The binder covers a surface of bacterial phosphoribosylglycinamide formyltransferase built mostly from loops, where exposed hydrophobic side chains and backbone groups lie among arginines and glutamates. It is a helical minibinder of 66 residues. All structures and effects described here are predictions from a model, and none has been checked by experiment.

Target sequence: MKKIVILFSGDGFNAQNIVQKLHNKECFVACGITNKKDAKGIEKLTSLGIQTKVLQHGGFNSREEFDGKLVEIINSYKPDLVVLSGFMRILSRVFTENIKAINIHPSLLPKFKGTRAIERSFESLDNECGVSVHWVNSELDGGEIIVQKSFLKEQNETLENFSAKIKQIEYEIMPEAILKVLKI

Starting binder sequence: SRAEAEAVLERLKARVRRARAAGELDEPQANRAIDQMAELLREQGPEQFLAYSEEQLFEEYVDLVR

Backbone model:
Amino acid sequence: MKKIVILFSGDGFNAQNIVQKLHNKECFVACGITNKKDAKGIEKLTSLGIQTKVLQHGGFNSREEFDGKLVEIINSYKPDLVVLSGFMRILSRVFTENIKAINIHPSLLPKFKGTRAIERSFESLDNECGVSVHWVNSELDGGEIIVQKSFLKEQNETLENFSAKIKQIEYEIMPEAILKVLKI
Amino acid sequence: SRAEAEAVLERLKARVRRARAAGELDEPQANRAIDQMAELLREQGPEQFLAYSEEQLFEEYVDLVR
């Protein structure tokens, strides 16, 4: 069975969804790793029987030093794929050149790379919006697209409804992208 | 643009120096944060640097060295 490691920084809703849909069914989730000791995703994953590791990013001399330690921890599990699911770190080449990873971004890449993509998509004149899962490389949100799904803004759309549609699509396409990359 | 990215970098440096003056960082920590923000701009170029918010850059590099 193919093995994955999930990286997260916050609430862990996408990580929870991946575990519920895929773990011990289509692949094995070996570990969740977070850079935040108080991330709510820790409890979500441990309540589902998934061990977690915390690597706080304080006290390092450089991003590369932190990423070197992160890579060491990841490689101890020997995963077939690393999944970034709300992992809020700026990654160095130490990570991107040594780890096979995918990420989910709440826009129709290459549109709205970077921060506040949901709000920027909502505020734009674009009628067609969506979510992308892509390979991680050295460019911010710049890797090859694996899965992408769109929807149309409704008349008088609210940010709340728009964000909920984004979240629903994230829950659908992240598991799909994982299975596609793992060739299952 | 490069000029815009350099202006952002100078604002971030000033913010780090204020954090140091307020006792939130010591001088080596502040120097490391500043140096690494400058290195990010050199390494990734102005377009990628500007895709990060100022708040994200500040938190990333201050939390890293703290």
């Amino acid at each position: 069975m193919k093995k994955i490691v999930i990286l997260f920084s916050g609430d862990g809703f996408n990580a929870q969804n991946i575990v519920q849909k895929l773990h011990n069914k289509e692949c094995f989730v070996a570990c969740g790793i977070t850079n935040k000791k108080d991330a709510k995703g820790i409890e979500k994953l441990t309540s589902l029987g998934i061990q977690t590791k915390v690597l706080q990013h304080g006290g390092f001399n450089s991003r590369e030093e932190f990423d070197g330690k992160l890579v060491e921890i990841i490689n101890s599990y020997k995963p077939d794929l690393v999944v970034l699911s709300g992992f809020m770190r700026i990654l160095s080449r130490v990570f991107t050149e040594n780890i096979k990873a995918i990420n989910i971004h709440p826009s129709l890449l290459p549109k709205f790379k970077g921060t506040r993509a949901i709000e920027r998509s909502f505020e734009s004149l674009d009628n067609e919006c969506g979510v992308s899962v892509h390979w991680v490389n050295s460019e911010l949100d710049g890797g090859e697209i694996i899965v992408q799904k769109s929807f149309l803004k409704e008349q008088n759309e609210t940010l709340e409804n728009f964000s909920a549609k984004i979240k629903q699509i994230e829950y659908e396409i992240m598991p799909e992208a994982i299975l596609k990359v793992l060739k299952i | 643009s490069r000029a815009e990215a350099e202006a952002v970098l100078e604002r971030l440096k000033a913010r780090v120096r204020r954090a140091r003056a307020a006792g939130e960082l010591d001088e080596p920590q502040a120097n490391r944060a500043i140096d690494q923000m400058a290195e990010l701009l050199r390494e990734q170029g102005p377009e990628q640097f500007l895709a990060y918010s100022e708040e994200q850059l500040f938190e990333e590099y201050v939390d890293l060295v703290r």

In the starting complex, binder helix 2 meets target Asn61, Ser62, Arg63 and Ile90, while helix 3 reaches target Ile90, Glu139 and Leu140. Helix 4 lies against the target's stretch from Gly59 to Arg63 and its Arg89 and Ile90. Each mutant is made from, and compared with, the reference, meaning the best design so far. Mutations always refer to the binder.

Val65Lys replaces a helix 4 valine that only grazes target Gly59 and Phe60. Scoring this mutant suggests much poorer binding than for the starting design. No reliable bound arrangement emerges, and the valine's marginal contacts do not explain so large a loss.

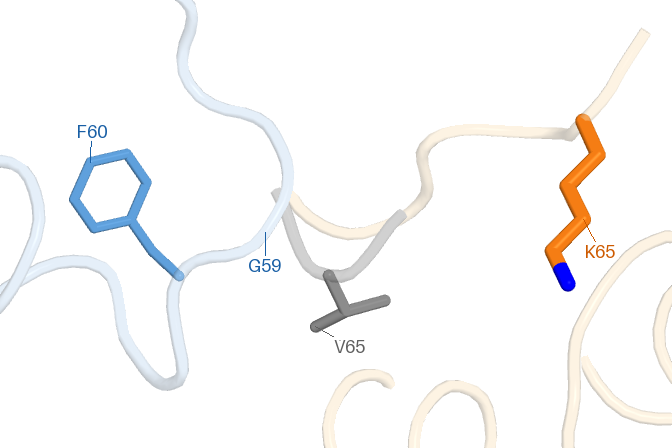
Val65Lys, overlaid on the earlier design's pose near target Gly59 and Phe60, with the old side chain gray, the new one orange and target residues blue. Each close-up shows one of several predicted models, with close polar atoms joined by dashes; only those that persist from model to model count as bonds in the text.

Gln36Tyr is combined with Ala51Tyr. Gln36, in helix 2, hydrogen-bonds to the backbone of target Asn61 and Arg63 and rests on Ser62; Ala51, in helix 3, lightly touches target Gly114, Thr115 and Leu140. This mutant may well bind far less tightly than the reference, according to the prediction. The model cannot place it with confidence. Lost backbone bonds or crowding by either ring could be responsible.

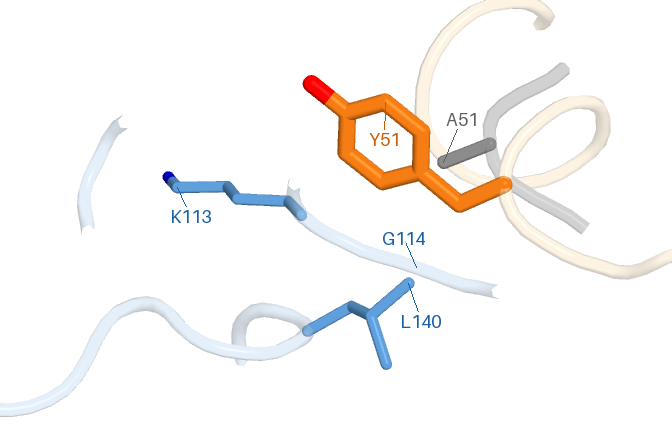
Ala51Tyr beside target Lys113, Gly114 and Leu140.

Tyr52Trp and Tyr61Asp alter a helix 3 tyrosine lying on target Ile90 and Leu140 and a helix 4 tyrosine that contacts and hydrogen-bonds to target Arg63. In this mutant, the binder's predicted hold on the target is much weaker. Its position is uncertain, so a poor fit of the tryptophan cannot be distinguished from loss of the ring against target Arg63.

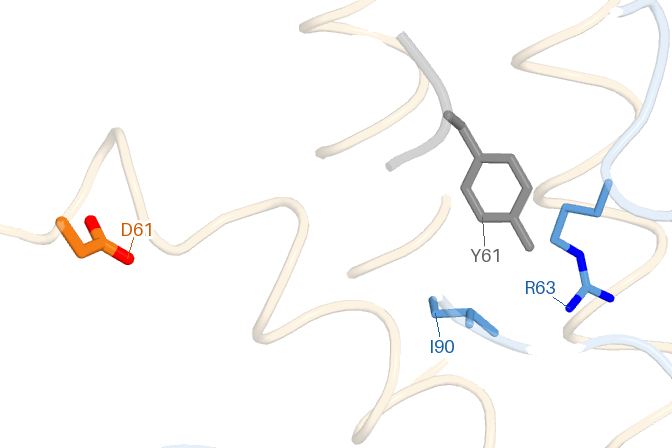
Tyr61Asp, overlaid on the earlier design's pose, with target Arg63 and Ile90.

Gln56Phe and Leu64Glu both fall in helix 4. Gln56 scarcely reaches target Ile90 and Thr115, whereas Leu64 nestles against target Phe60, Ser62 and Arg63 and forms backbone hydrogen bonds with Gly59 and Phe60. The calculation suggests roughly unchanged binding, and the reference is kept. Phe56 covers target Met88, Ile90 and Thr115, and the new glutamate forms salt bridges with target Arg63 and Arg89. The binder backbone also gains bonds to target Thr115, but helix 2 loses contacts with target Asn61 and Ser62, so gains and losses may cancel.

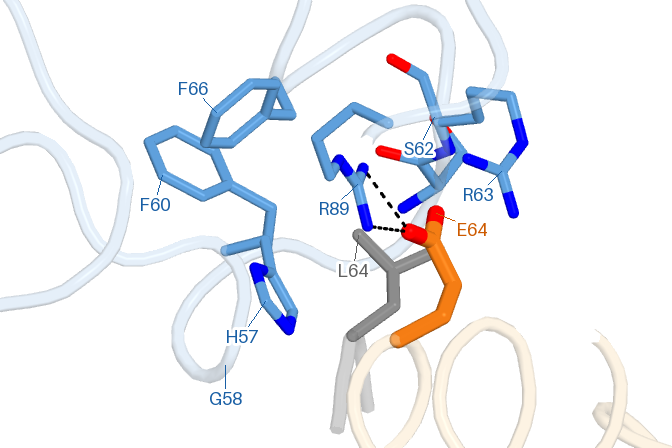
Leu64Glu among target Phe60, Ser62, Arg63 and Arg89.

Leu64Asp exchanges the same leucine, with its contacts along the target's Gly59 to Arg63 stretch, for a shorter acid. Taken alone, this mutation is expected to make binding less tight. No dependable complex is obtained. Aspartate probably gives up the leucine's packing without the reach that lets glutamate pair with the target arginines, although this mutant also lacks Gln56Phe.

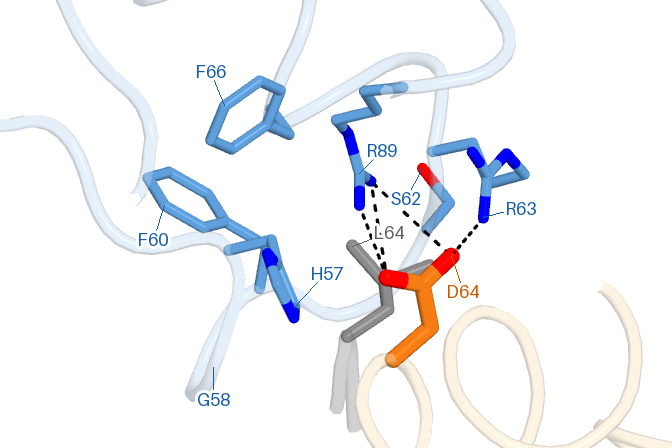
Leu64Asp with target His57, Phe60, Ser62, Arg63 and Arg89.

Ala51Leu and Glu60Tyr change the small helix 3 residue near target Leu140 and a helix 4 glutamate that lies on target Arg89 and Ile90, forming a salt bridge with the arginine. Here the binder's computed hold is much stronger, and the mutant becomes the reference. Leu51 reaches target Lys113 and Leu140. Tyr60 sits among target His57, Arg63, Arg89 and Ile90, hydrogen-bonding to Arg89 and the Ile90 backbone. Binder Arg32 gains a hydrogen bond to target Asn61 as binder Gln36 loses its own. Both larger side chains plausibly fill unused space, outweighing the lost salt bridge, but their shares cannot be separated.

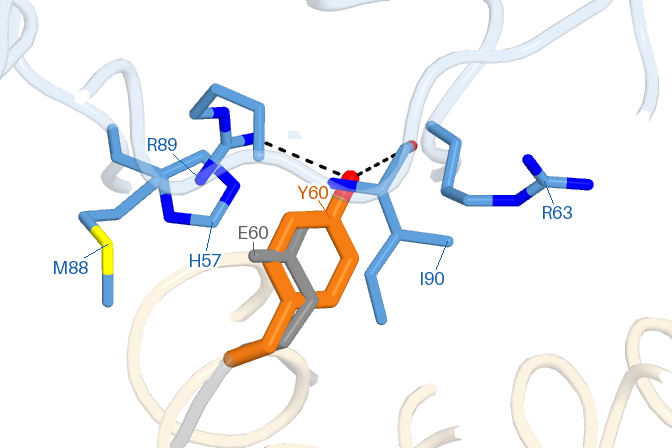
Glu60Tyr among target His57, Arg63, Met88, Arg89 and Ile90.

Tyr61Phe removes the hydroxyl from the ring that touches and hydrogen-bonds to target Arg63. Scoring it suggests better binding, and the mutation is carried forward. Phe61 keeps the contact without the hydrogen bond. The ring therefore seems to be the useful part, and the hydroxyl may not repay the cost of shedding its water.

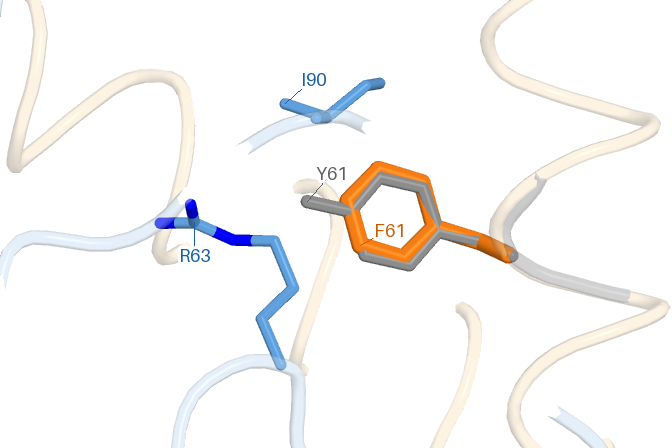
Tyr61Phe beside target Arg63 and Ile90.

Gln48Tyr replaces a helix 3 glutamine that lies along target Glu139 and hydrogen-bonds to the Leu140 backbone. On its own, this mutation is predicted to loosen binding greatly. Tyr48 contacts and hydrogen-bonds to target Glu139, and binder Asp63 gains a backbone bond to target Gly58, but the bond to target Leu140 is gone. The rigid ring probably cannot put a polar group where the glutamine's amide sits.

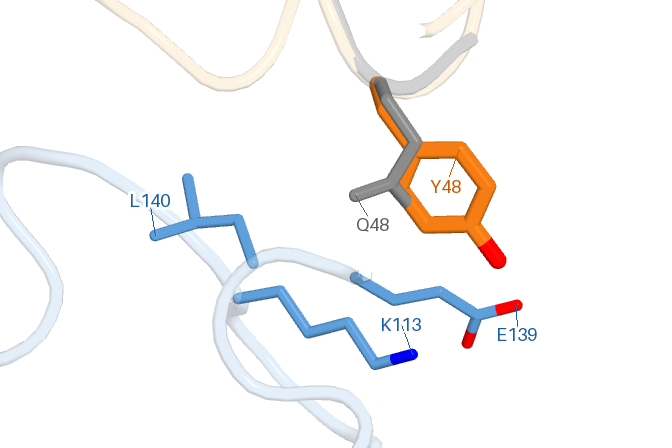
Gln48Tyr with target Lys113, Glu139 and Leu140.

Glu43Ala truncates a helix 2 glutamate that forms salt bridges with target Arg63 and Arg93 but also lies near the like charge of target Glu64. The binder's modelled hold is essentially unchanged, and the mutation is not kept. Ala43 hardly meets target Arg63, and binder Glu39 no longer sits close to target Glu64. Reduced repulsion may offset the lost attraction.

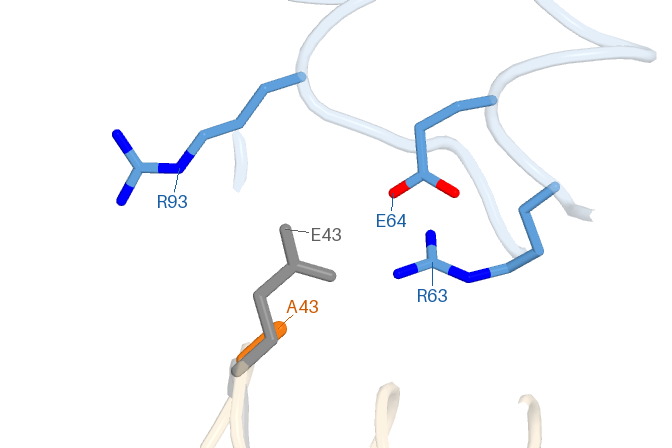
Glu43Ala near target Arg63, Glu64 and Arg93.

Leu57Met and Leu64Tyr change two helix 4 leucines, the first just brushing target Ile90 and the second seated on target Phe60, Ser62 and Arg63. Evaluating the pair suggests much poorer predicted binding. Met57 remains peripheral, while Tyr64 adds contact with target His57 and loses the backbone bond to Gly59. The bulky ring may disturb the fit to this loop, though the methionine could also contribute.

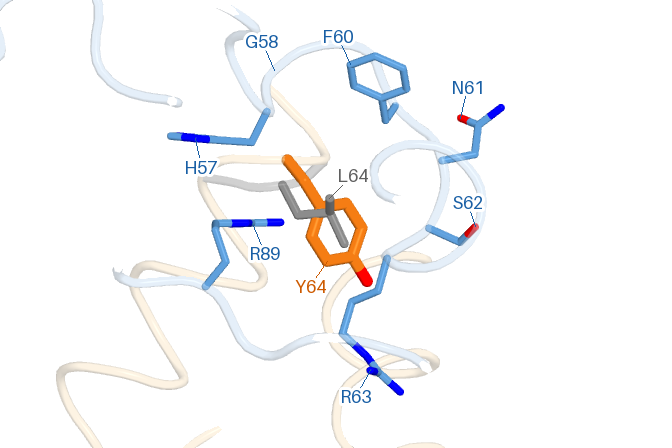
Leu64Tyr against target His57, Phe60, Ser62 and Arg63.

Tyr60Ile replaces the ring that, in the current reference, rests on target Arg63 and Ile90. By the model's estimate, this mutant may well bind less tightly. Ile60 contacts target Arg89 and Ile90 and bonds to Arg89 through its backbone, but leaves target Arg63. A branched side chain apparently spans this site less well than a ring, even with a new salt bridge from binder Glu59 to target Lys36.

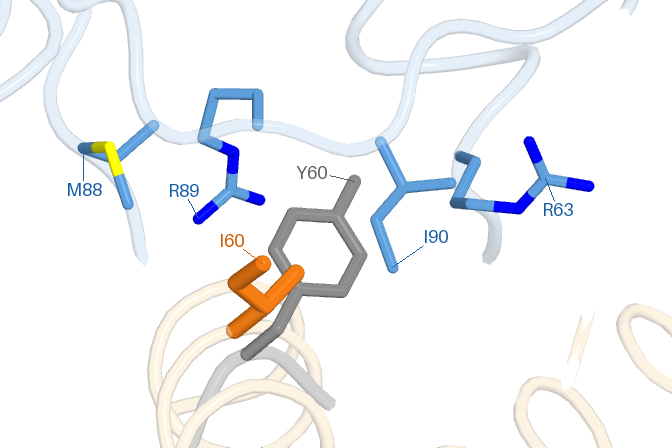
Tyr60Ile with target Arg63, Met88, Arg89 and Ile90.

Glu43Tyr puts a neutral ring in place of the glutamate bridging target Arg63 and Arg93. In this mutant, the predicted hold on the target is weaker. Tyr43 simply leans on target Arg93. Since alanine also forfeits the salt bridges and is tolerated, the ring's bulk is the likelier cause.

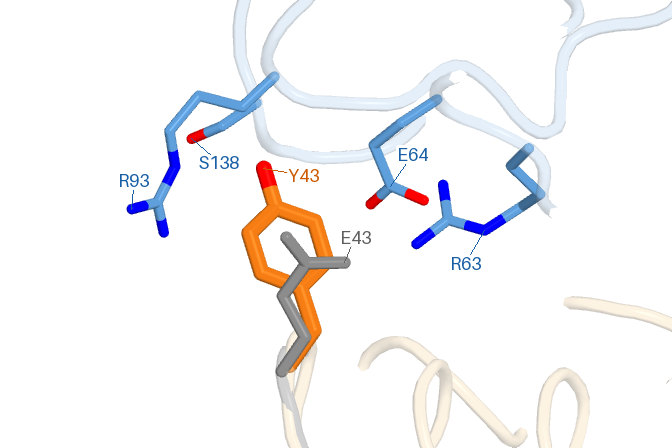
Glu43Tyr near target Arg63, Glu64, Arg93 and Ser138.

Gln36His and Leu64Asn affect residues that share one target segment: the glutamine touches target Ser62 and bonds to the Arg63 backbone, and the leucine lies on target Phe60, Ser62 and Arg63. The computation points to much poorer binding. It yields no trustworthy placement of the binder. Histidine may miss the backbone bond and asparagine offers less nonpolar surface, but neither effect is isolated.

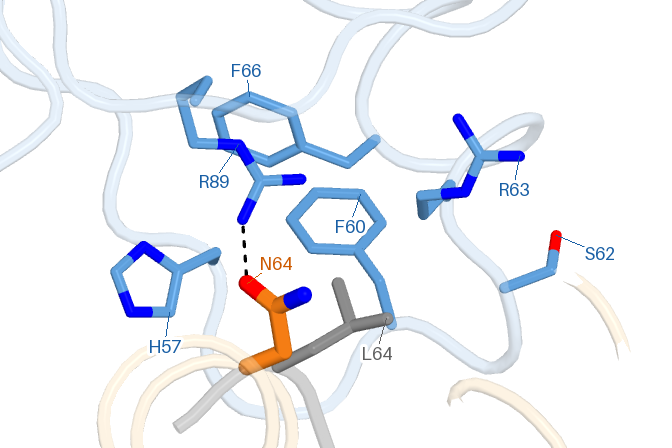
Leu64Asn among target His57, Phe60, Ser62 and Arg63.

Gln48Met and Leu64Ser remove the amide bonded to the backbone of target Leu140 and shorten the side chain resting on target Phe60. Together, they are expected to leave the binder far less tightly bound. The model settles on no convincing complex, possibly because separate anchoring points are weakened at once.

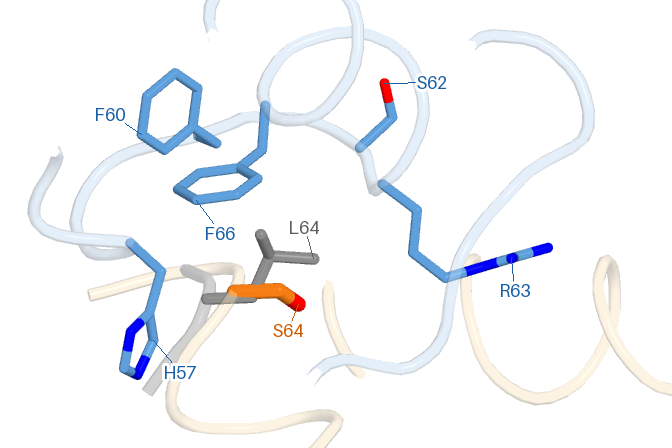
Leu64Ser, overlaid on the earlier design's pose, with target His57, Phe60, Ser62 and Arg63.

Leu51Ala and Tyr60Phe trim the leucine that contacts target Lys113 and Leu140 and the tyrosine that contacts target Arg63 and Ile90. The binder's computed hold is weaker in this mutant. Ala51 retains a backbone bond to target Thr115 but loses the side-chain packing, while the new phenylalanine sits among target His57, Arg63, Met88 and Ile90. Because the ring stays well surrounded, the missing leucine is a plausible cause, although the hydroxyl may matter too.

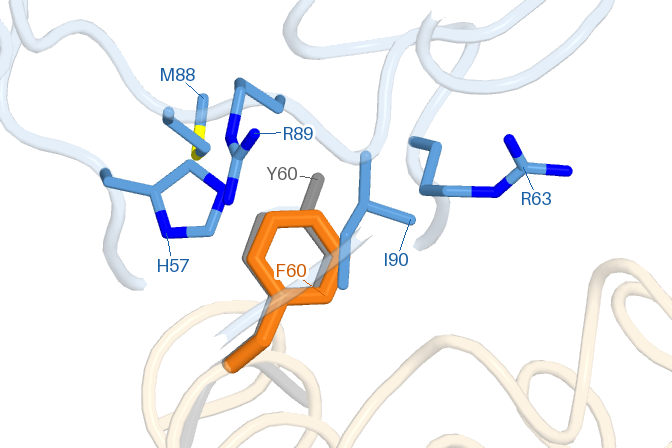
Tyr60Phe among target His57, Arg63, Met88, Arg89 and Ile90.

Gln48Met, now by itself, replaces the glutamine that contacts target Glu139 and the Leu140 backbone. Scoring this mutation suggests much poorer binding. Met48 touches target Leu140 without a hydrogen bond. Polar contacts shift elsewhere, with binder Gln44 and Glu47 gaining partners and binder Glu43 losing its bridge to target Arg63. As with tyrosine at this position, the likely deficit is the amide's bond to the target backbone.

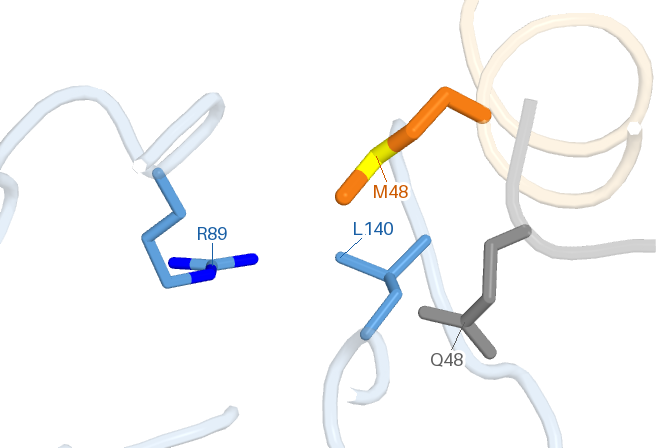
Gln48Met, with the old binder overlaid on the new pose, near target Arg89 and Leu140.

Ser53Gly lies in the loop between binder helices 3 and 4, where serine makes only glancing contact with target Thr115. Taken alone, it is predicted to give tighter binding, and the mutant becomes the reference. Gly53 is equally peripheral, but binder Gln44 now bonds to the backbone of target Leu91, and binder Gln48 adds a bond to the target Ser138 backbone and contact with Leu140. Glycine's wider range of backbone angles may let the neighbouring helices settle more closely.

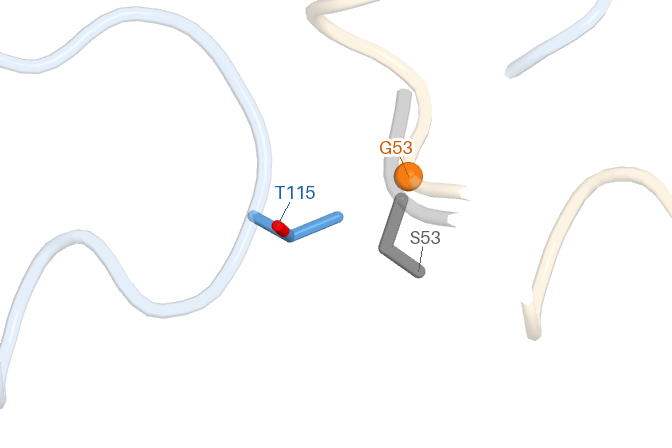
Ser53Gly beside target Thr115.

Leu51Ala is paired with Tyr60Thr. In this reference, Leu51 touches target Lys113, and Tyr60 contacts target His57, Arg63, Met88 and Ile90 and bonds to the Ile90 backbone. The mutant's modelled hold is much weaker. Ala51 makes only a backbone bond to target Thr115, and Thr60 reaches only target Ile90, while the hydrogen bonds of helix 2 rearrange. The drop is larger than with Leu51Ala and Tyr60Phe, which suggests that the ring matters, although the references differ.

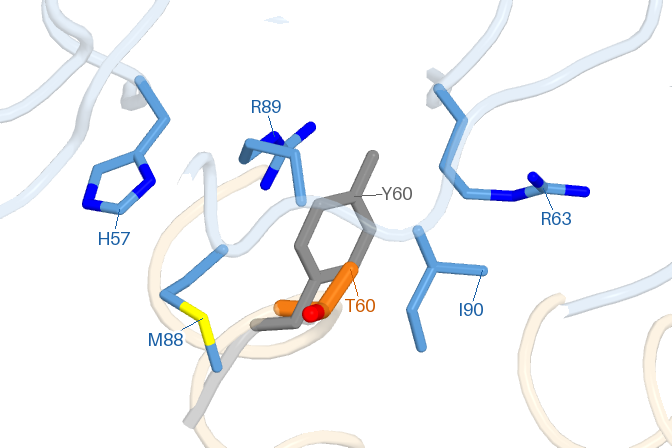
Tyr60Thr with target His57, Arg63, Met88, Arg89 and Ile90.

The best design of the series carries Ala51Leu, Ser53Gly, Glu60Tyr and Tyr61Phe. It is predicted to bind far better than the starting design, and its interface is modelled with confidence.

Final binder sequence: SRAEAEAVLERLKARVRRARAAGELDEPQANRAIDQMAELLREQGPEQFLLYGEEQLFEYFVDLVR

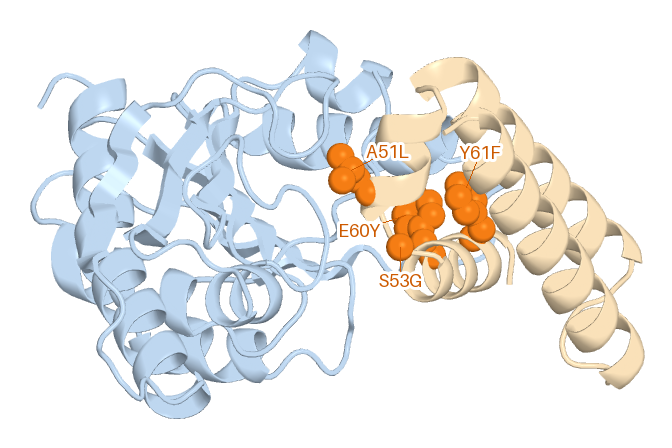
The whole final complex, with the target pale blue, the binder pale orange and side chains that differ from the start shown as orange spheres.

For this target, the predictions favor a binder that lays aromatic and aliphatic side chains over the loops and secures them with hydrogen bonds to the target backbone. Binder Tyr60 and Phe61 provide rings against target Arg63, with Tyr60 joining binder Leu40 and Tyr52 around target Ile90. Leucine suits binder position 64, beside target Phe60, and appears to suit position 51, beside target Lys113, although it is never varied alone there. Glutamine is favored at binder position 48, where it bonds to the backbone of target Ser138 and Leu140, and probably at position 36, where the evidence comes only from double mutants. Glycine at binder position 53 seems to help indirectly.

The predictions disfavor replacing the binder's Gln48 with methionine or tyrosine, removing the ring at position 60, and placing tyrosine at 43 or lysine at 65. Mutants with short polar residues or tyrosine at position 64 also fare poorly, while glutamate there only breaks even in the company of Gln56Phe. Despite the target's arginines, salt bridges appear to offer less than close packing and well-placed backbone hydrogen bonds.